A nanobody against a Myb/SANT-like domain-containing protein

The surface this nanobody covers on its target, a Myb/SANT-like domain-containing protein from the grass family (Poaceae), spans strands, helices and loops near the C-terminal end of the sequence. It mixes acidic and amide side chains with aromatic and aliphatic ones. All structures and binding effects described here are computed, and none has been measured.

Target sequence: MDNNSGKGGSTHASWTSAMSSFMLSHLANVVAGGTRTSSGFKAVHLNACARAVNERFNSTLTVEQIKNHLKTWQRKFSKINRLRKVSYAGWDEKNFIITLDDEHYNGYIEDHKADADYFNKPLAHYGNNLYV

Starting nanobody: QVQLVESGGGLVQAGGSLRLSCAASGFTGPINYMAWYRQAPGKEREWVAAIFGKRSTTKYADSVKGRFTISRDNAKNTVYLQMNSLKPEDTAVYYCYVFDGRSYWGQGTQVTVSA

Here is the predicted structure of the unmutated complex.
Amino acid sequence: MDNNSGKGGSTHASWTSAMSSFMLSHLANVVAGGTRTSSGFKAVHLNACARAVNERFNSTLTVEQIKNHLKTWQRKFSKINRLRKVSYAGWDEKNFIITLDDEHYNGYIEDHKADADYFNKPLAHYGNNLYV
Amino acid sequence: QVQLVESGGGLVQAGGSLRLSCAASGFTGPINYMAWYRQAPGKEREWVAAIFGKRSTTKYADSVKGRFTISRDNAKNTVYLQMNSLKPEDTAVYYCYVFDGRSYWGQGTQVTVSA
């Protein structure tokens, strides 16, 4: 785990995996409580999330930085959902792995190089996909 | 009946090496995806390395790149993990994993690295 917990006072967002996991879990718990709106999260919940992340990691994230990071993960989750449908792909639902044999993998990524890291290894934080 | 049996764990000093093996049986065809996971006490299970496809393409977690090598013998459906330059933080139970439309786990083999 990369240690970014000591970045108190910085205005430049530097997200570690631990910070992303904490943010996504916090917001997932809001959804489990039944208060998510169709347009996203209410300001009170985003403010609470920002405070919680900042306290836990000694950071100075703004609500806007929380919202932008959430959008980044939402885009990543949408991409995962699309890639699960690639021809010959398998889905390991318990470990969140899109499996693809090496022949089809190499053929696919030749024209989609940015997608290489989405196959045959666990997909970070995907357990929060349905909530956020 | 599908069965995964790990072996090769043990106690080793930091800087040492171990080689893990996992024999997979009960599969009716070639196994496309085989992997190693590990779990240290009080921590979540962590993916370590995978080997997949007919050409045995490999991927590694950043924490083990350059120190660990995954390989396999497709004729025996056996996957190996060569662990070099071992560190105390590599101490864990190591699990063999196979995905073949379903998830299969071995029982694990203990690796302990002393300072």

Residues are numbered sequentially along each chain, without an antibody numbering scheme. Each mutant is built from and compared with the current lead, the best design so far, beginning with the starting nanobody.

1. What does K59E/Y97D, in CDR2 and CDR3, do? The modelled interface deteriorates sharply. In the lead, binder K59 hydrogen-bonds to target Y105 and the backbone of A116 and F119, while binder Y97 hydrogen-bonds to target D92 and N95. The mutant cannot be placed reliably, so its contacts are unknown. Glutamate cannot donate hydrogen bonds as lysine does, and aspartate near D92 may be repelled, but either mutation could be responsible.

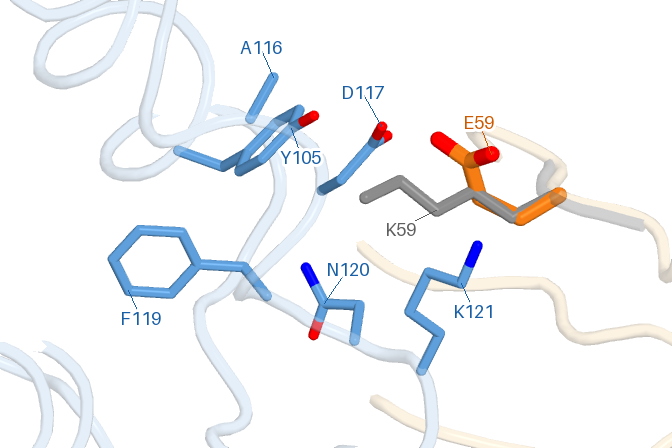
K59E laid onto the earlier pose near target Y105, A116 and F119, with the old side chain gray, the new one orange and target residues blue. Each close-up shows one of several predicted models, with close polar atoms joined by dashes; a bond that most other predictions lack is treated as absent in the text.

2. How does Y33G/F99Y, in CDR1 and CDR3, fare? It brings a large deterioration in the modelled interface. Binder Y33 rests against target I97, T99 and N120 and hydrogen-bonds to the N120 backbone; binder F99 lies on target W91, D92 and T99. Glycine removes one ring and tyrosine adds a hydroxyl to the other. No dependable pose results, and the two effects cannot be separated.

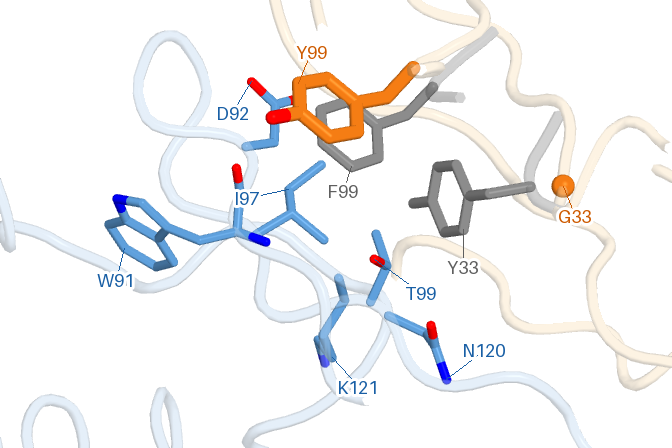
Y33G and F99Y laid onto the earlier pose, with target W91, D92, I97, T99 and N120.

3. What follows from Y33F alone? The modelled interface deteriorates greatly. Phenylalanine keeps the ring that could cover target I97 and T99, yet the binder's placement becomes uncertain. Only the hydroxyl is missing, which suggests that its hydrogen bond to the target N120 backbone matters.

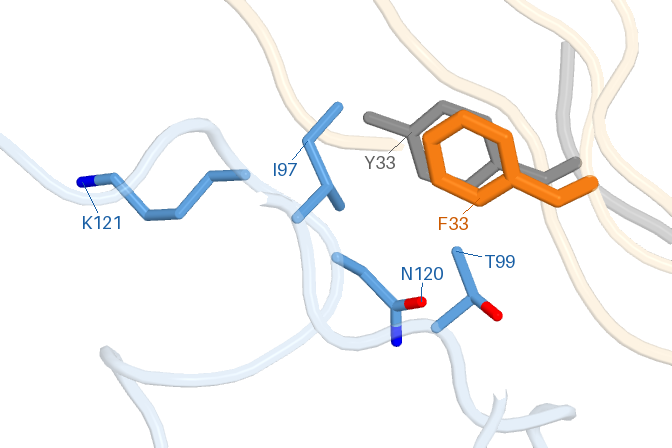
Y33F beside target I97, T99 and N120.

4. And Y33H? Again the modelled interface deteriorates severely, with no trustworthy pose. Histidine is aromatic and can form hydrogen bonds, but it is shorter than tyrosine and probably cannot reach the target N120 backbone from the same position.

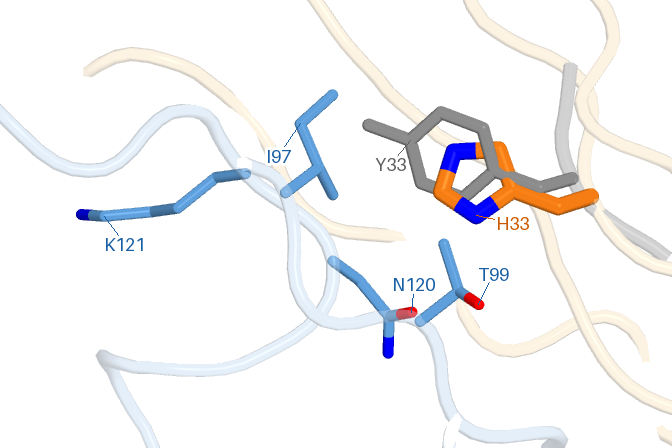
Y33H with target I97, T99 and N120.

5. What comes of K54A/F99V, in CDR2 and CDR3? The modelled interface deteriorates by a wide margin, and the pose is unresolved. Binder K54 bonds to target D102 through its backbone, which alanine retains, although a positive charge near that acid is lost. Valine offers much less surface to target W91 and T99 than phenylalanine. Either loss could contribute.

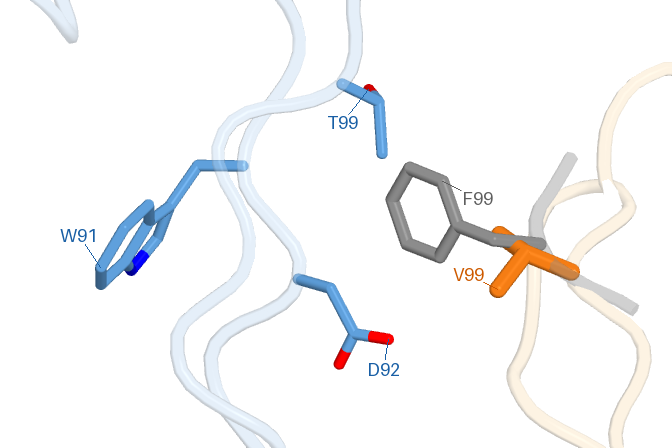
F99V near target W91, D92 and T99.

6. What is the effect of F99Q alone? A steep deterioration of the modelled interface follows. Glutamine replaces a flat, nonpolar ring with a flexible, polar chain, and no reliable arrangement emerges. The target strand surface at W91, D92 and T99 seems to favor the ring's packing over a potential hydrogen-bond partner.

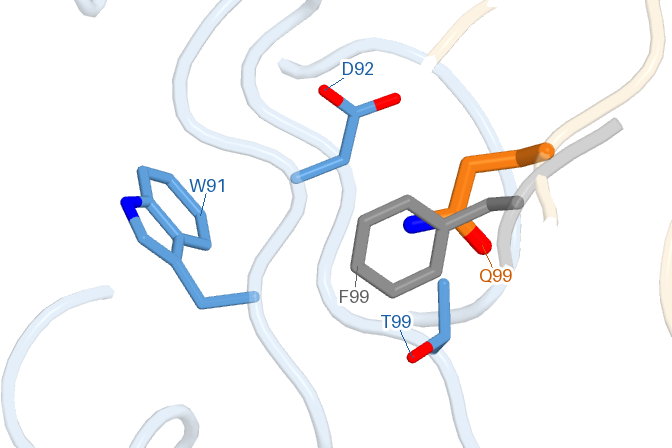
F99Q against target W91, D92 and T99.

7. How does F99L compare with the lead? Here too the modelled interface deteriorates heavily, leaving the binding geometry unclear. Leucine is hydrophobic, so that property alone appears insufficient. Together with the glutamine result, this points to a need for phenylalanine's size and flat shape beside target W91.

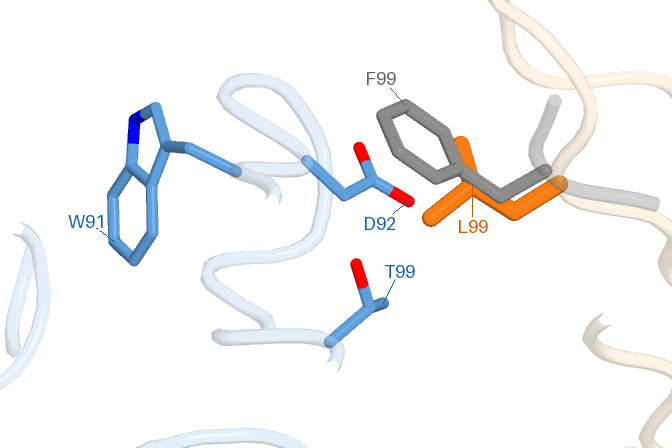
F99L beside target W91, D92 and T99.

8. What happens with P30S/Y97F, in CDR1 and CDR3? The modelled interface improves, and this mutant becomes the current lead. Binder position 30 makes no lasting contact as either proline or serine. Binder F97 gives up the tyrosine's hydrogen bonds to target D92 and N95, still rests on N95 and now also meets target I97. Framework residue Y37 of the binder gains contact with target P122. Nonpolar packing may make up for the lost bonds, but serine could also alter the CDR1 loop, so the gain belongs to the pair.

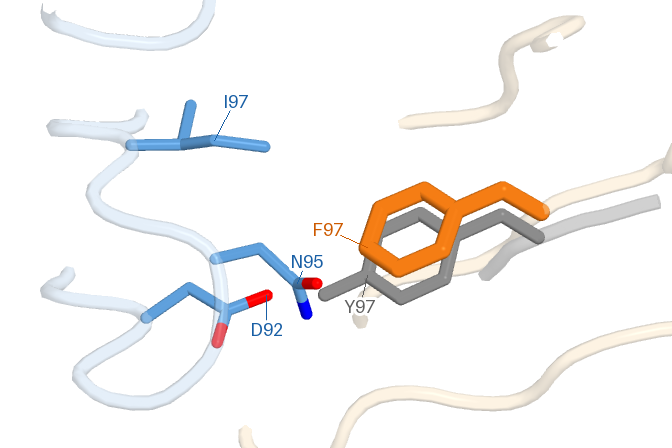
Y97F with target D92, N95 and I97.

9. Where does Y33H/K59V take this lead? Its modelled interface deteriorates drastically, and the binder has no well-defined placement. Histidine at 33 was already costly by itself in the starting design. Valine cannot reproduce binder K59's hydrogen bonds to target Y105, A116 and F119, but the pairing hides any separate cost.

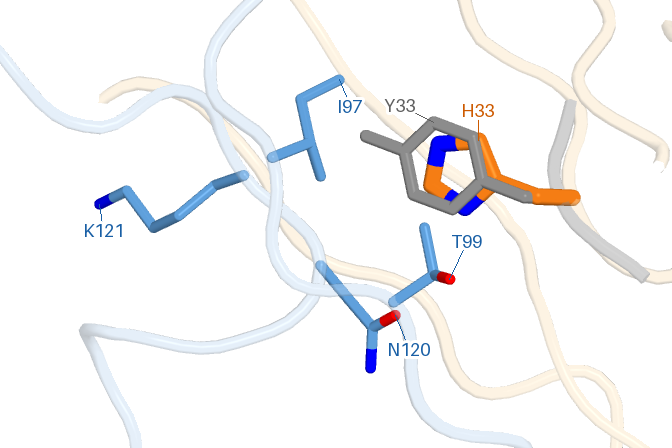
Y33H laid onto the earlier pose near target I97, T99 and N120.

10. What does S103Y, in CDR3, do? The result is a major deterioration of the modelled interface. In the current lead, binder S103 only grazes target D92, K94 and N95. With tyrosine there is no credible pose, perhaps because the ring crowds this polar turn. A light contact need not mean spare room.

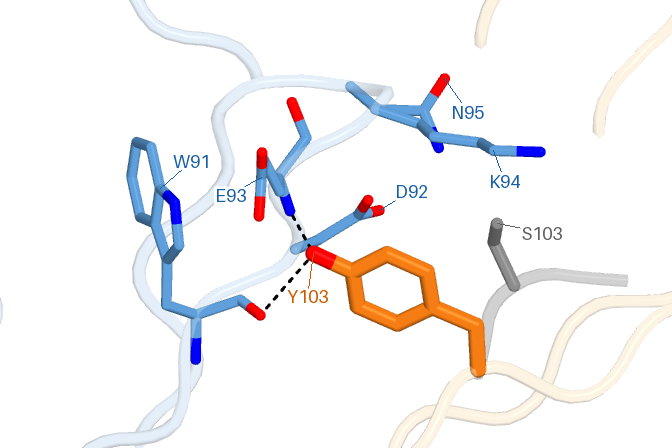
S103Y near target D92, K94 and N95.

11. What if the mutations are S56A/S103Y? The modelled interface deteriorates markedly, again without a settled pose. Binder S56, in CDR2, only brushes target D102. Since S103Y alone is enough for a large loss, this mutant shows little about alanine at 56, except that it does not compensate.

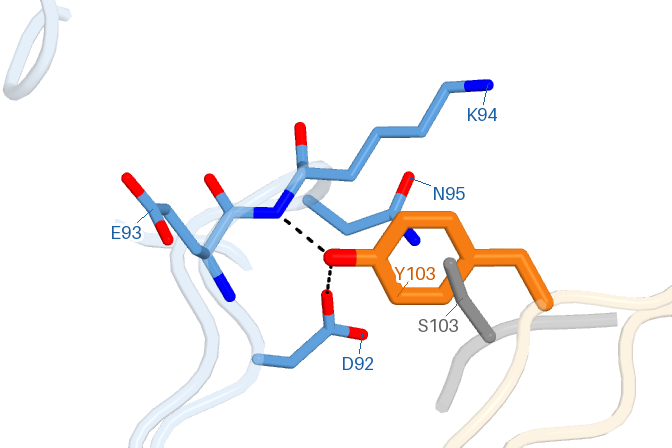
S103Y alongside target D92, K94 and N95.

12. How does Y33Q turn out? The modelled interface deteriorates far below the lead's, and the new contacts cannot be assigned. Glutamine can donate a hydrogen bond, but it lacks the rigid ring that likely lets tyrosine cover target I97 and T99 while holding a donor at the N120 backbone.

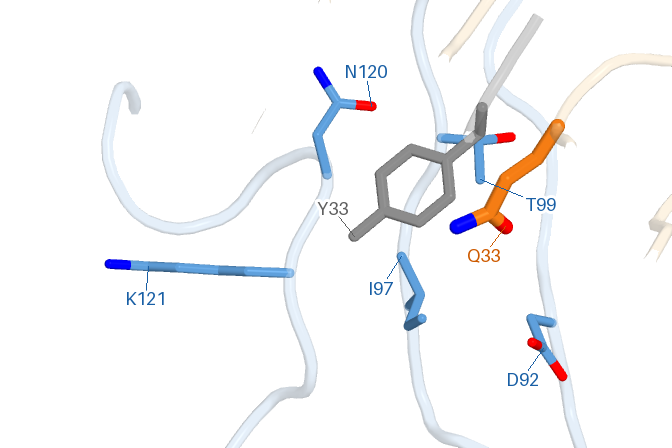
Y33Q among target I97, T99 and N120.

13. What about S103W? With it, the modelled interface deteriorates steeply. Tryptophan is larger still than tyrosine and likewise leaves the pose in doubt. Both results fit the inference that the space beside target D92, K94 and N95 suits a small side chain.

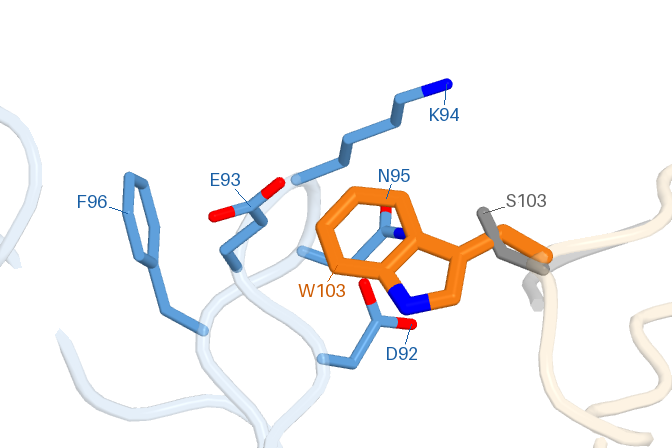
S103W laid onto the earlier pose by target D92, K94 and N95.

14. What does T57L, in CDR2, bring? An improvement in the modelled interface makes this the current lead, with P30S/Y97F carried along. Binder T57 had only glancing contact with target D102 and N106, whereas leucine settles against D102 and Y105 on that helix. Its longer nonpolar side chain plausibly fills space next to the Y105 ring. The gain comes even though binder Y37 loses its contact with target P122.

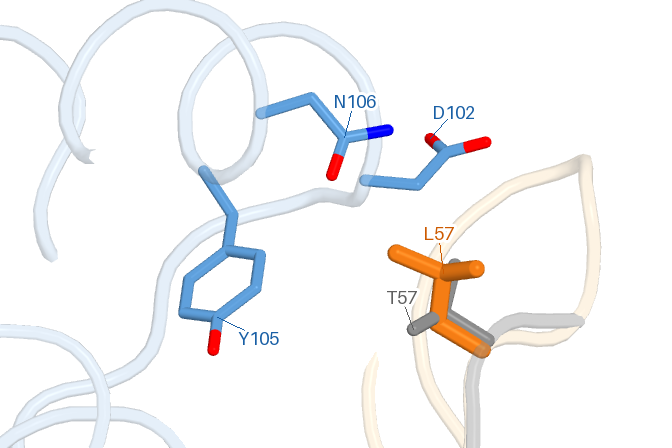
T57L beside target D102, Y105 and N106.

15. What is the outcome of Y33S? The modelled interface deteriorates sharply, and no firm pose is found. Serine keeps a hydroxyl but holds it close to the binder's backbone, presumably too far from target N120, and has no ring to cover target I97 and T99.

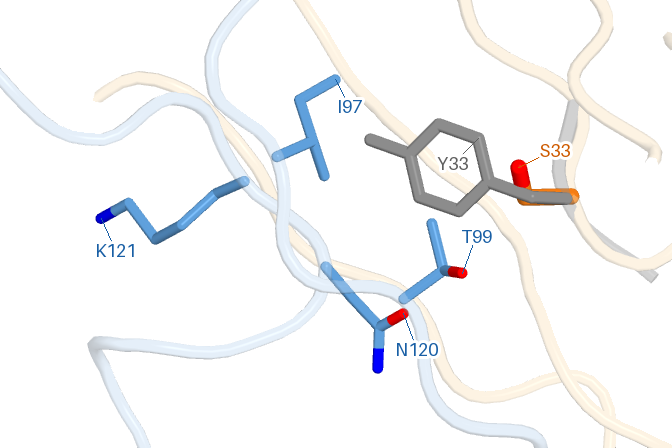
Y33S laid onto the earlier pose near target I97, T99 and N120.

16. How does Y33F/S103Y fare in this lead? It causes a large deterioration of the modelled interface, with the binder's position uncertain. Binder S103 now hydrogen-bonds to target D92 and N95, so the pair puts those bonds at risk and removes the Y33 hydroxyl as well. Each mutation was costly alone in an earlier lead, and both may contribute here.

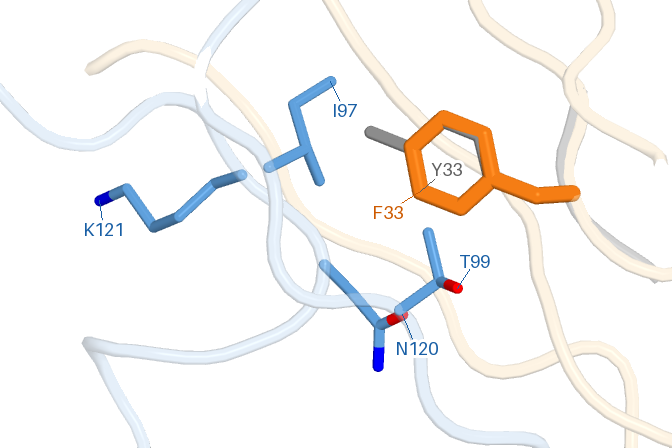
Y33F with target I97, T99 and N120.

The best design overall is mutant 14, carrying P30S/T57L/Y97F. Its modelled interface is greatly improved over the start, though predicted with only moderate confidence.

Final nanobody: QVQLVESGGGLVQAGGSLRLSCAASGFTGSINYMAWYRQAPGKEREWVAAIFGKRSLTKYADSVKGRFTISRDNAKNTVYLQMNSLKPEDTAVYYCFVFDGRSYWGQGTQVTVSA

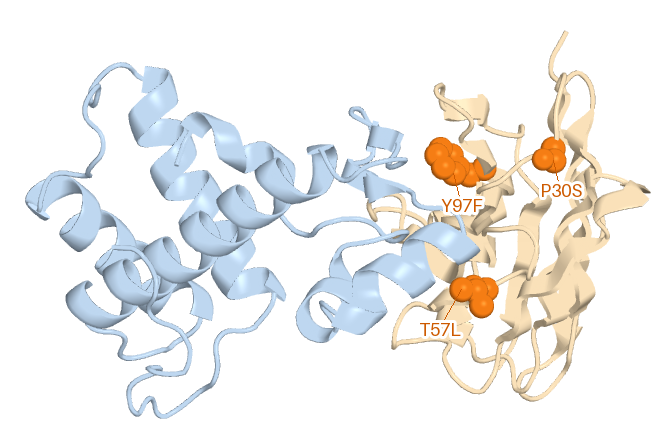
The final complex, with the target pale blue, the binder pale orange and side chains that differ from the start as orange spheres.

For this target, the predictions favor two aromatic anchors on the binder: tyrosine at 33, packing on target I97 and T99 and bonding to the N120 backbone, and phenylalanine at 99, against target W91, D92 and T99. They also favor leucine at 57 against target D102 and Y105, and a small polar residue such as serine at 103 beside target D92 and N95. Phenylalanine at 97, resting on target N95, is favored together with serine at 30.

Binder K59, which bonds to target Y105 and the backbone of A116 and F119, looks worth keeping, although it was never changed alone. Binder W47 on target K121 and P122, F52 on target D102, Y105 and N120, and the backbone bonds from binder K54 and R55 to target D102 also support the modelled interface, without separate tests. The predictions argue against replacing Y33, even with phenylalanine, against nonaromatic residues at 99, against bulky rings at 103, and against placing acids at both 59 and 97.